# Fitting an antibody Fv to an Oleidesulfovibrio anti-sigma factor antagonist

This site on the Oleidesulfovibrio anti-sigma factor antagonist posed a problem of mixed chemistry. Its largely helical surface set leucines and isoleucines beside hydroxyl groups and charges of both signs, so a binder had to cover nonpolar patches without stranding their polar neighbors. All structures and effects on binding described here were computed, not measured.

Target sequence: MTVWQSSISDNGALILEGEIDYSVAAQVRTALHRHIESSGGAVVLDMEKVSYIDSTGLALLIELRRKLQEQSREIRISAASVRVRQLFELTQIAPIFGLRKDRAD

Starting Fv: VH: QVHLQQSGAELLRPGTSVKMSCKASGYTFEKYFMGWTKQRPGHGLEWIGDIRADYDFLNYNEKFKGKATLTADKSSSTAYMQFSSLTSEDSAIYYCARFQFSLLGERQTEYWGQGTSVTVSS VL: DIILTQDELSNPVTSGESVSISCRSSKSLEYSELVTQLNWFLQRPGQSPQLLIYLASNRASGVSDRFSGSGSGTDFTLEISRVKAEDVGVYYCQQSNIDQRTFGGGTKLEIK

A model of the two together, with the target as the first chain:
């Protein structure tokens, strides 16, 4: 299980790292929900070190967003790898996570 | 307005290859997925793979890796599929379809070509 | 891999009746429920497939309200009310996401 991990940044962002796919979906779901239960206000995800994410991983992020919307809370992704950005563009979800196309670098 | 025009029917011998085309019009070609589907009589629909030119995106059904090769030419708005080492099992109608993924519940549209009939005879 | 199984209809359907067509997934789509591209297509004789339902329950543009989709997890249903001659053809469910796309085997609708 070399696959993924999470941590909290000094600014309170949830940092996700590694590969997020079907095989770890339950673990990721638990971590995401634990984070929103222990925090308030807007949720910020840092996905700069996420090297891979599949459709199951995307679904977990959409689920998280829906749950936060029910609480009148916002979510955004503060950073993402080139591959993750491209996947979000290909699936047309980048805008709802505040992820901008063609940032410098 | 969106239109997909596929190349004409092919009659081929076993062991040869074929390259069929799907010419798109009425939209910005590279901004949408083009998917390919096989339909044998009595076997329903079977996904082959998807291509999207703006990200050099390619994804194949594992069953067709090494068998099918998808390419796209932005300048002519044409997607291509090549099948190698033809057998009678490759006799089918092949469709291209333009589609998009929508994960937010946006209204879906999907446009299909008319199909290319391939017959592989002994 | 995800395998979609569709049952055959036992008998031709009487015009004006309602019919249900089932689609079962080999894996639960629970984690992808909000992003499930469980689609339904109709292929009329001699024609290309036509999208009827997307995201399990949303009708595509121009599709009659006699068609409705439902289901979640592993079990999905297409309902057709007041079946007409124009509904004859083969109905396919399809799971579609960025990683793979899978069709069910199809369910033929005939009218007696």
């Amino acid at each position: 299980m070399t696959v993924w991990q999470s941590s909290i940044s000094d600014n309170g962002a949830l940092i996700l790292e590694g590969e997020i796919d079907y095989s770890v979906a339950a673990q990721v779901r638990t971590a995401l929900h634990r984070h929103i239960e222990s925090s308030g206000g807007a949720v910020v995800l840092d996905m700069e070190k996420v090297s891979y994410i599949d459709s199951t991983g995307l679904a977990l992020l959409i689920e998280l967003r829906r749950k936060l919307q029910e609480q009148s809370r916002e979510i955004r992704i503060s950073a993402a790898s080139v591959r993750v950005r491209q996947l979000f563009e290909l699936t047309q979800i980048a805008p709802i996570f505040g992820l901008r196309k063609d940032r410098a670098d | 307005q969106v239109h997909l025009q596929q190349s004409g029917a092919e009659l081929l011998r076993p062991g040869t290859s074929v390259k069929m085309s799907c010419k798109a019009s009425g939209y910005t070609f590279e901004k949408y997925f083009m998917g390919w589907t096989k339909q044998r009589p009595g076997h329903g629909l079977e996904w082959i793979g998807d291509i999207r030119a703006d990200y050099d995106f390619l994804n194949y059904n594992e069953k067709f890796k090494g068998k099918a090769t998808l390419t796209a030419d932005k300048s002519s708005s044409t997607a291509y599929m090549q099948f190698s080492s033809l057998t009678s099992e490759d006799s089918a109608i092949y469709y291209c379809a333009r589609f998009q993924f929508s994960l937010l519940g946006e209204r879906q549209t999907e446009y299909w070509g008319q199909g290319t009939s391939v017959t592989v005879s002994s | 891999d995800i395998i979609l199984t569709q049952d055959e209809l036992s008998n031709p359907v009487t015009s004006g009746e309602s019919v249900s067509i089932s689609c079962r997934s080999s894996k639960s789509l629970e984690y992808s429920e909000l992003v499930t591209q469980l689609n339904w297509f109709l292929q009329r004789p001699g024609q290309s497939p036509q999208l009827l339902i997307y995201l399990a329950s949303n009708r595509a543009s121009g599709v009659s309200d006699r068609f409705s989709g439902s289901g979640s997890g592993t079990d999905f249903t297409l309902e057709i009310s007041r079946v007409k001659a124009e509904d004859v053809g083969v109905y396919y469910c399809q799971q579609s996401n960025i990683d793979q796309r899978t069709f069910g085997g199809g369910t033929k609708l005939e009218i007696k």

Numbering runs sequentially along each chain, without an antibody scheme. At the start, heavy-chain F33, R52, Y55 and F57 surrounded target L90, while CDR-H3 reached target T91, Q92, I93 and I96. Light-chain loops covered the helix from target S55 to R66. Each step was compared with the baseline, the best design up to that point.

## Step 1: heavy-chain Y55D+F101Y, light-chain Y31G

The Fv was modified through Y55D+F101Y+Y31G, and its predicted affinity fell sharply, with no reliable pose. Heavy-chain Y55 had rested on target Q86, E89 and L90, where aspartate would bring acid near acid. Heavy-chain F101, whose backbone had bonded to target Q92, gained a hydroxyl, and light-chain glycine removed a ring from target A25 and R29.

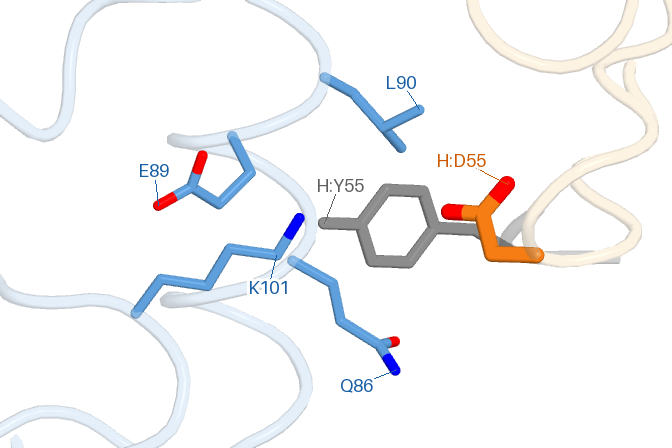
Heavy-chain Y55D laid onto the earlier pose near target Q86, E89 and L90, with the old side chain gray, the new one orange and target residues blue. The close-ups each come from a single predicted structure, whose polar contacts are dashed; some don't hold up in repeat predictions, and the text doesn't count them.

## Step 2: heavy-chain F101A+S102L, light-chain I98L

Versus the baseline, F101A+S102L+I98L was probably a far weaker binder, and its placement was uncertain. Light-chain I98 had touched target L87 and T91, while heavy-chain S102 had no steady partner. Heavy-chain alanine 101 could still offer a backbone hydrogen bond, but losing the ring may have unsettled CDR-H3.

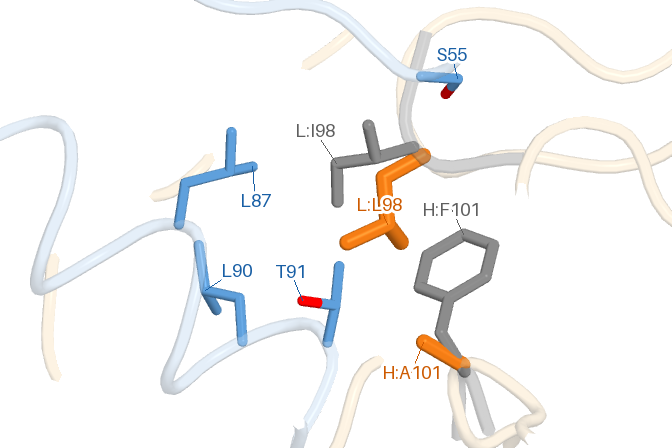
Light-chain I98L and heavy-chain F101A laid onto the earlier pose near target L87, L90 and T91.

## Step 3: light-chain Y31R+L34D+N97D

In Y31R+L34D+N97D, predicted recognition of the target improved. Light-chain residue 31 moved from target A25 and R29 to T56. Light-chain D34 gave up leucine's packing on target I62 and E63 but formed a salt bridge with R66, despite lying near the acidic E63. Light-chain D97 hydrogen-bonded to target S55, which asparagine had only touched.

Heavy-chain L103 and L104 now reached target I62, and light-chain D99 no longer crowded the like-charged target D54. Better polar pairing plausibly helped, and all three mutations entered the baseline.

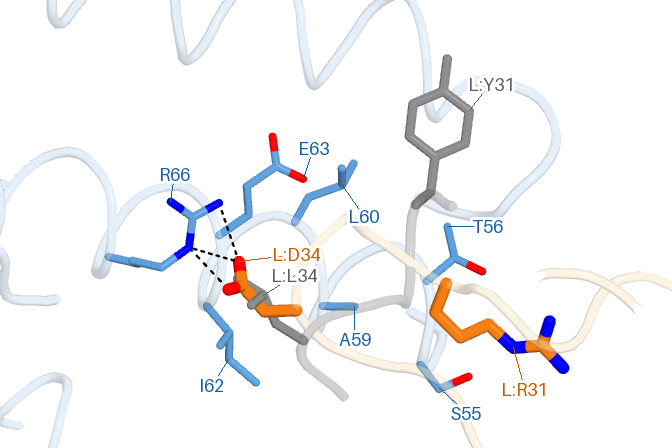
Light-chain Y31R and L34D near target S55, T56, E63 and R66.

## Step 4: light-chain Q37L+S96A

Modelled binding was examined for Q37L+S96A, and the result was a gain. Light-chain residue 37 only grazed target S55 before and after, and residue 96 had no steady contact in either form. Light-chain R31, however, gained packing and a hydrogen bond with target S55, so the less polar side chains may have acted indirectly by positioning the loops. Both were kept.

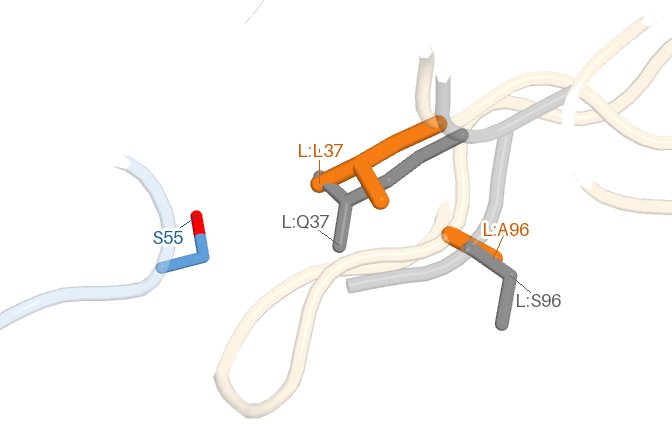
Light-chain Q37L and S96A near target S55.

## Step 5: heavy-chain F57H+F101I, light-chain S32E

With F57H+F101I+S32E, predicted affinity dropped steeply, and no dependable complex emerged. Heavy-chain F57 and F101 had lain against target L90 and T91, and their replacements were more polar and smaller, respectively. Light-chain S32 had hydrogen-bonded to the backbone of target A59, a role that glutamate, lacking a side-chain donor, could hardly fill.

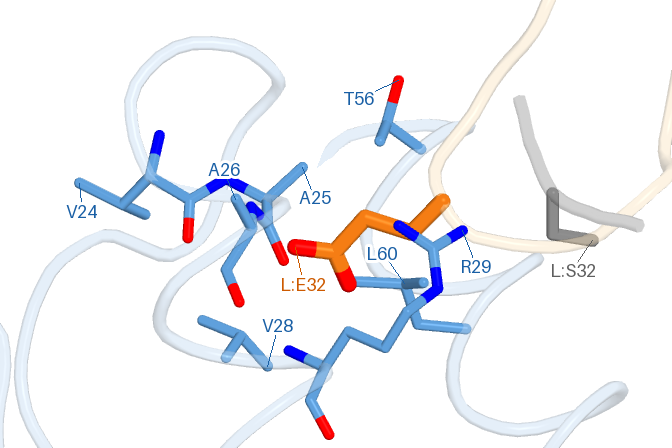
Light-chain S32E laid onto the earlier pose near target R29, T56 and L60.

## Step 6: heavy-chain R52H+L103G, light-chain D97Y

R52H+L103G+D97Y probably bound far more weakly than the baseline and could not be placed with confidence. Glycine removed the heavy-chain leucine that had spanned target L58, I62 and T91, presumably leaving a gap. Histidine shortened heavy-chain residue 52 beside target L90, and tyrosine replaced the compact light-chain acceptor for target S55.

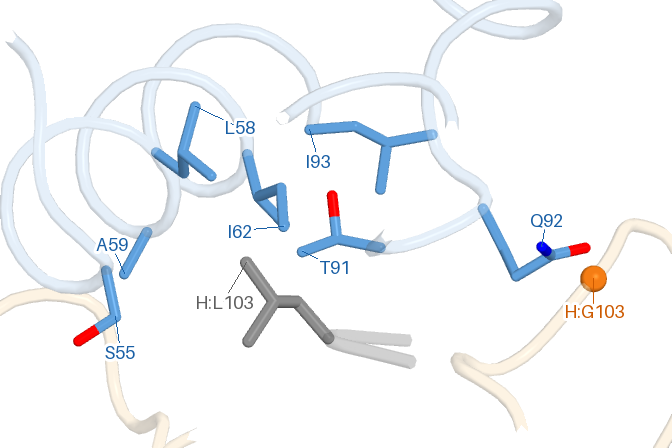
Heavy-chain L103G laid onto the earlier pose near target L58, I62 and T91.

## Step 7: heavy-chain Y55R, light-chain D34S

In Y55R+D34S, computed recognition was poorer than in the baseline. Heavy-chain R55 touched target Q86 and L90 and made a backbone hydrogen bond with Q86, but lost the contact with E89 rather than pairing with its charge. Light-chain S34 only brushed target I62 and R66, giving up both packing and the salt bridge. Either loss could have contributed.

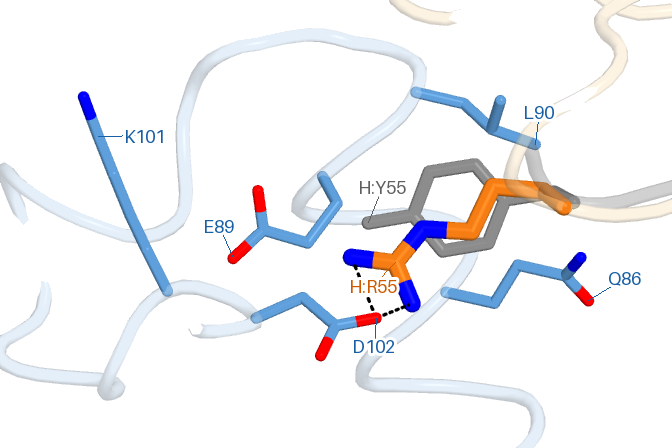
Heavy-chain Y55R near target Q86, E89 and L90.

## Step 8: heavy-chain L103S, light-chain R31N+D97L

For L103S+R31N+D97L, the binding prediction showed a large loss and no settled pose. Heavy-chain serine offered little to cover target L58 and I62. Both light-chain residues had hydrogen-bonded to target S55, but asparagine had less reach than arginine, and a leucine side chain could form no such bond.

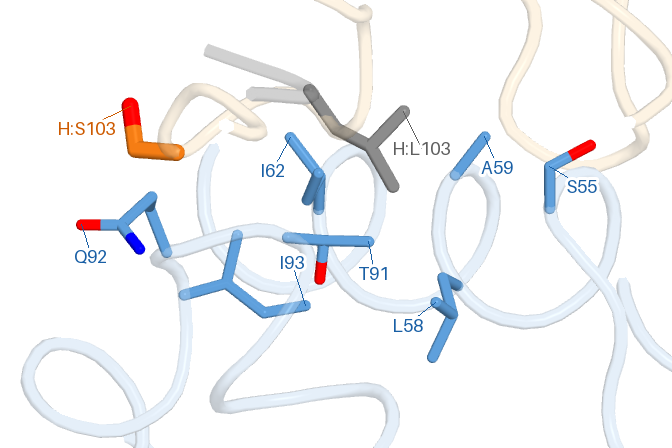
Heavy-chain L103S laid onto the earlier pose near target L58, I62 and T91.

## Step 9: light-chain R31L+S32T+D34L

After R31L+S32T+D34L, predicted affinity held about steady. Light-chain L31 packed against target S55, T56 and A59, T32 against A59, L60 and E63, and L34 against R66. The hydrogen bonds from these positions and the salt bridge from residue 34 disappeared, as did light-chain E33's contacts with target E63. Broader packing and less acid near that glutamate may have compensated. The baseline was retained.

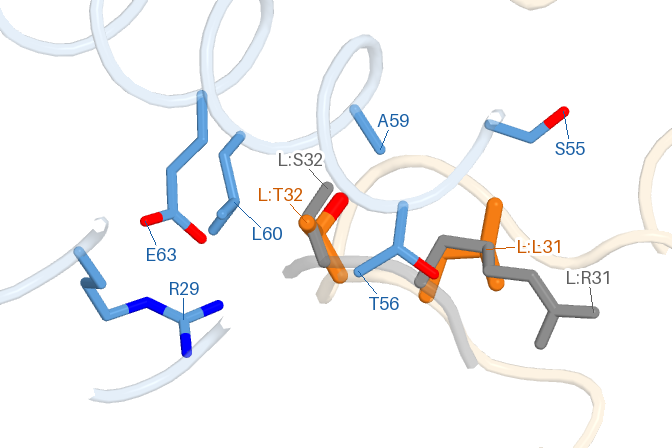
Light-chain R31L and S32T near target S55, T56, A59, L60 and E63.

## Step 10: light-chain V35S+D97R

Versus the baseline, V35S+D97R was expected to be much the weaker binder, and its pose was unresolved. Serine removed the nonpolar contact between light-chain V35 and target A59. Arginine put a long, positive donor where light-chain D97 had accepted a hydrogen bond from target S55, a likely mismatch.

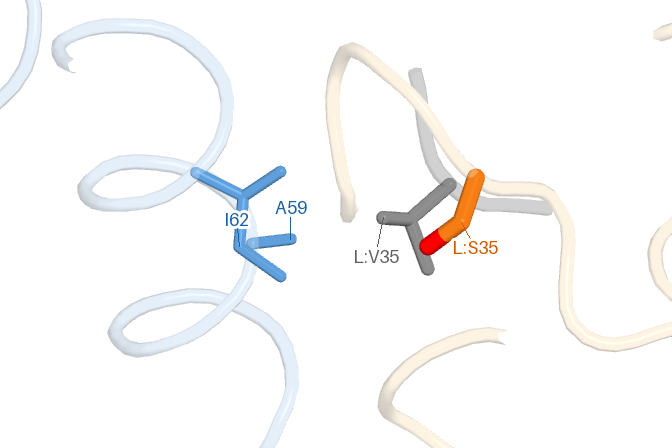
Light-chain V35S laid onto the earlier pose near target A59 and I62.

## Step 11: light-chain R31Y+D34L+D97N

In R31Y+D34L+D97N, which reversed step 3, modelled recognition was far poorer. Light-chain Y31 touched target S55 and T56 without arginine's hydrogen bond, L34 packed on I62 and R66 without a salt bridge, and S32 lost its bond to A59. Light-chain N97 still bonded to target S55, so that bond alone was insufficient. Since step 9 had tolerated L34, the different residues at light-chain 31, 32 and 97 were the likelier explanation.

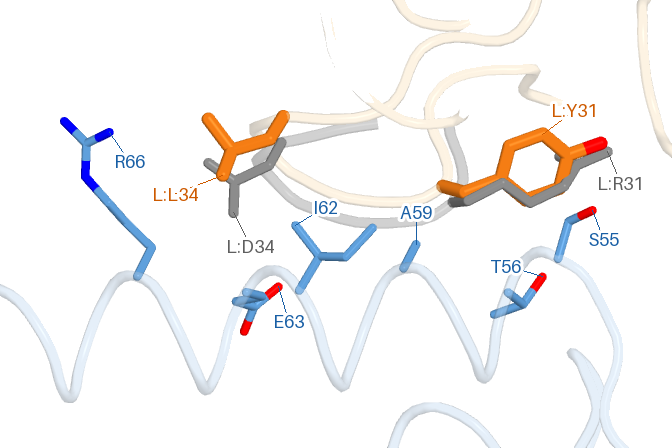
Light-chain R31Y and D34L near target S55, T56, I62 and R66.

## Step 12: heavy-chain F33Y+R52G, light-chain R31K

Computed binding of F33Y+R52G+R31K showed a large loss relative to the baseline, with no trustworthy pose. Heavy-chain F33 and R52 had both packed on target L90, and adding a hydroxyl to one while deleting the other's side chain may have disrupted that enclosure. Light-chain lysine kept arginine's charge but offered different bonding geometry to target S55.

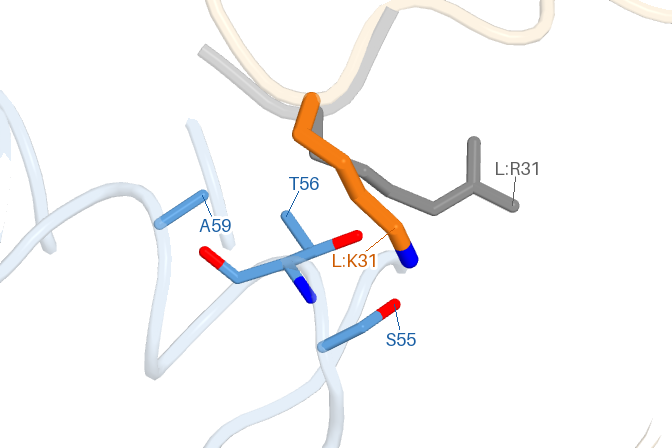
Light-chain R31K laid onto the earlier pose near target S55, T56 and A59.

## Step 13: heavy-chain S102T, light-chain R31Y+D97Y

Through S102T+R31Y+D97Y, the Fv lost much of its predicted affinity. Light-chain Y31 left target S55 to hydrogen-bond with Y22 and touch A25, while Y97 packed on S55 without aspartate's bond. Heavy-chain residue 102 remained marginal near target Q92, and heavy-chain L104 lost target I93 and I96. New contacts appeared elsewhere, including a hydrogen bond from heavy-chain Y55 to target E89, but apparently did not compensate.

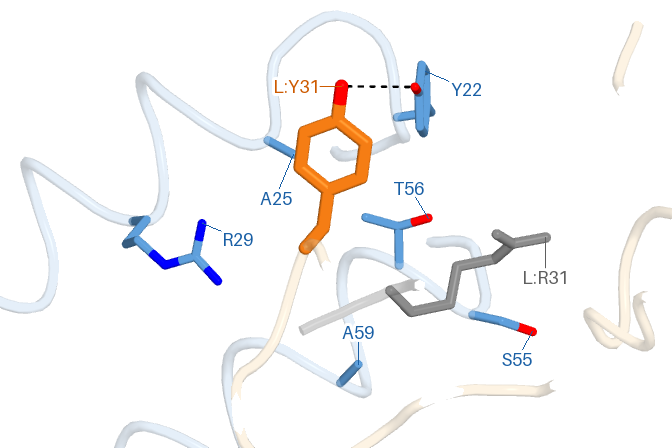
Light-chain R31Y near target Y22, A25, S55 and T56.

## Step 14: heavy-chain Y55P+L104I+E110D

Versus the baseline, Y55P+L104I+E110D was probably the stronger binder. Heavy-chain P55 preserved tyrosine's contacts with target Q86, E89 and L90, so an aromatic ring was unnecessary there. Heavy-chain I104 kept target I62 and I96 but lost I93, and residue 110 still made no steady contact.

Heavy-chain L103 gained a backbone-to-backbone hydrogen bond with target T91, although heavy-chain D54 came close to the like-charged target E89. Proline and the β-branched isoleucine may have favored better-fitting loop shapes. All three mutations were carried forward.

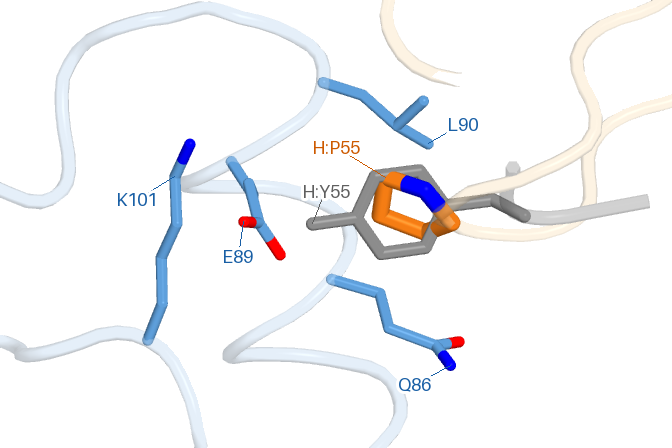
Heavy-chain Y55P near target Q86, E89 and L90.

## Step 15: heavy-chain F101I+L103N, light-chain S32Y

In F101I+L103N+S32Y, predicted recognition was far poorer, and the pose was undetermined. The heavy-chain mutations removed a ring from target T91 and put a polar amide where leucine had met target L58 and I62. Light-chain tyrosine was probably too long to reproduce serine's bond to target A59.

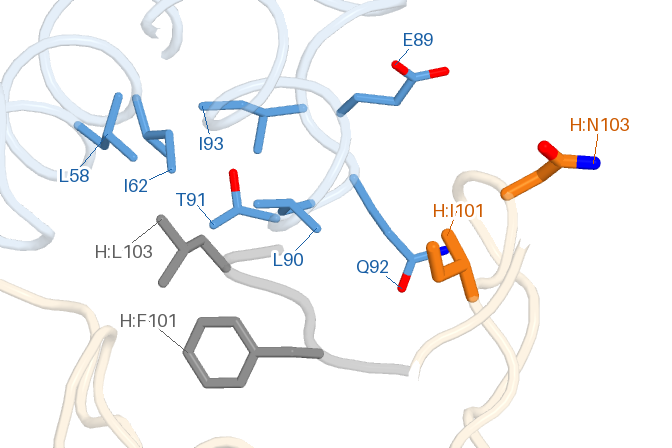
Heavy-chain L103N and F101I laid onto the earlier pose near target L58, I62 and T91.

## Step 16: heavy-chain P55R+F101T, light-chain S32R

When P55R+F101T+S32R was modelled, the result was a large loss of binding and no convincing placement. Long, charged arginines replaced compact residues at heavy-chain 55, beside target L90, and light-chain 32, beside target A59. Heavy-chain threonine also offered target T91 less surface than phenylalanine had.

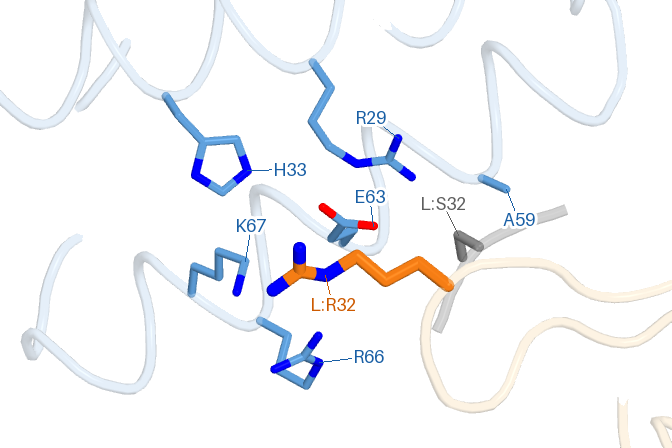
Light-chain S32R laid onto the earlier pose near target R29, A59, E63 and R66.

## The resulting design and the site's preferences

The best design came from step 14. It carried heavy-chain Y55P+L104I+E110D and light-chain Y31R+L34D+Q37L+S96A+N97D, had a confidently modelled interface, and was predicted to bind far better than the starting Fv.

Final Fv: VH: QVHLQQSGAELLRPGTSVKMSCKASGYTFEKYFMGWTKQRPGHGLEWIGDIRADPDFLNYNEKFKGKATLTADKSSSTAYMQFSSLTSEDSAIYYCARFQFSLIGERQTDYWGQGTSVTVSS VL: DIILTQDELSNPVTSGESVSISCRSSKSLERSEDVTLLNWFLQRPGQSPQLLIYLASNRASGVSDRFSGSGSGTDFTLEISRVKAEDVGVYYCQQADIDQRTFGGGTKLEIK

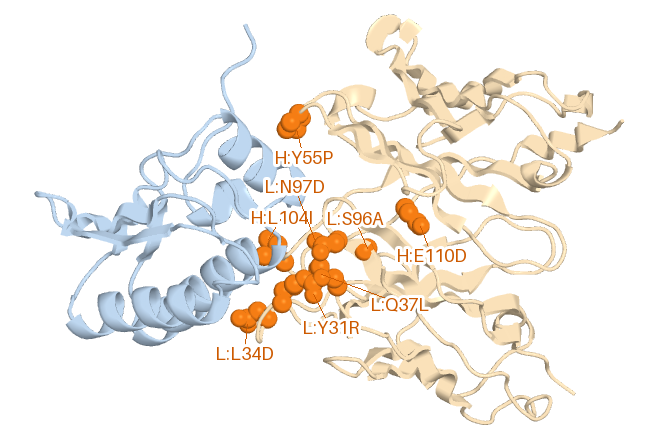
The final complex, with the target pale blue, the binder pale orange and side chains that differ from the start as orange spheres.

Mutations always came in groups, so preferences at single positions remain inferences. The predictions favored nonpolar cover for target L58, I62, T91 and I96, supplied by heavy-chain F101, L103 and I104. They also favored enclosing target L90 with heavy-chain F33, R52, P55 and F57. Every variant that replaced F101, L103 or R52 fared far worse.

On the polar side, they favored a short acid at light-chain 97 facing target S55, as even the variant with asparagine fared badly. Light-chain R31, S32 and D34 suited target S55, A59 and R66, respectively, although a leucine, threonine and leucine set did about as well. The predictions argued against small or polar residues at heavy-chain 103, long side chains at light-chain 32, and trading the acid at light-chain 97 for a bulky or positive group.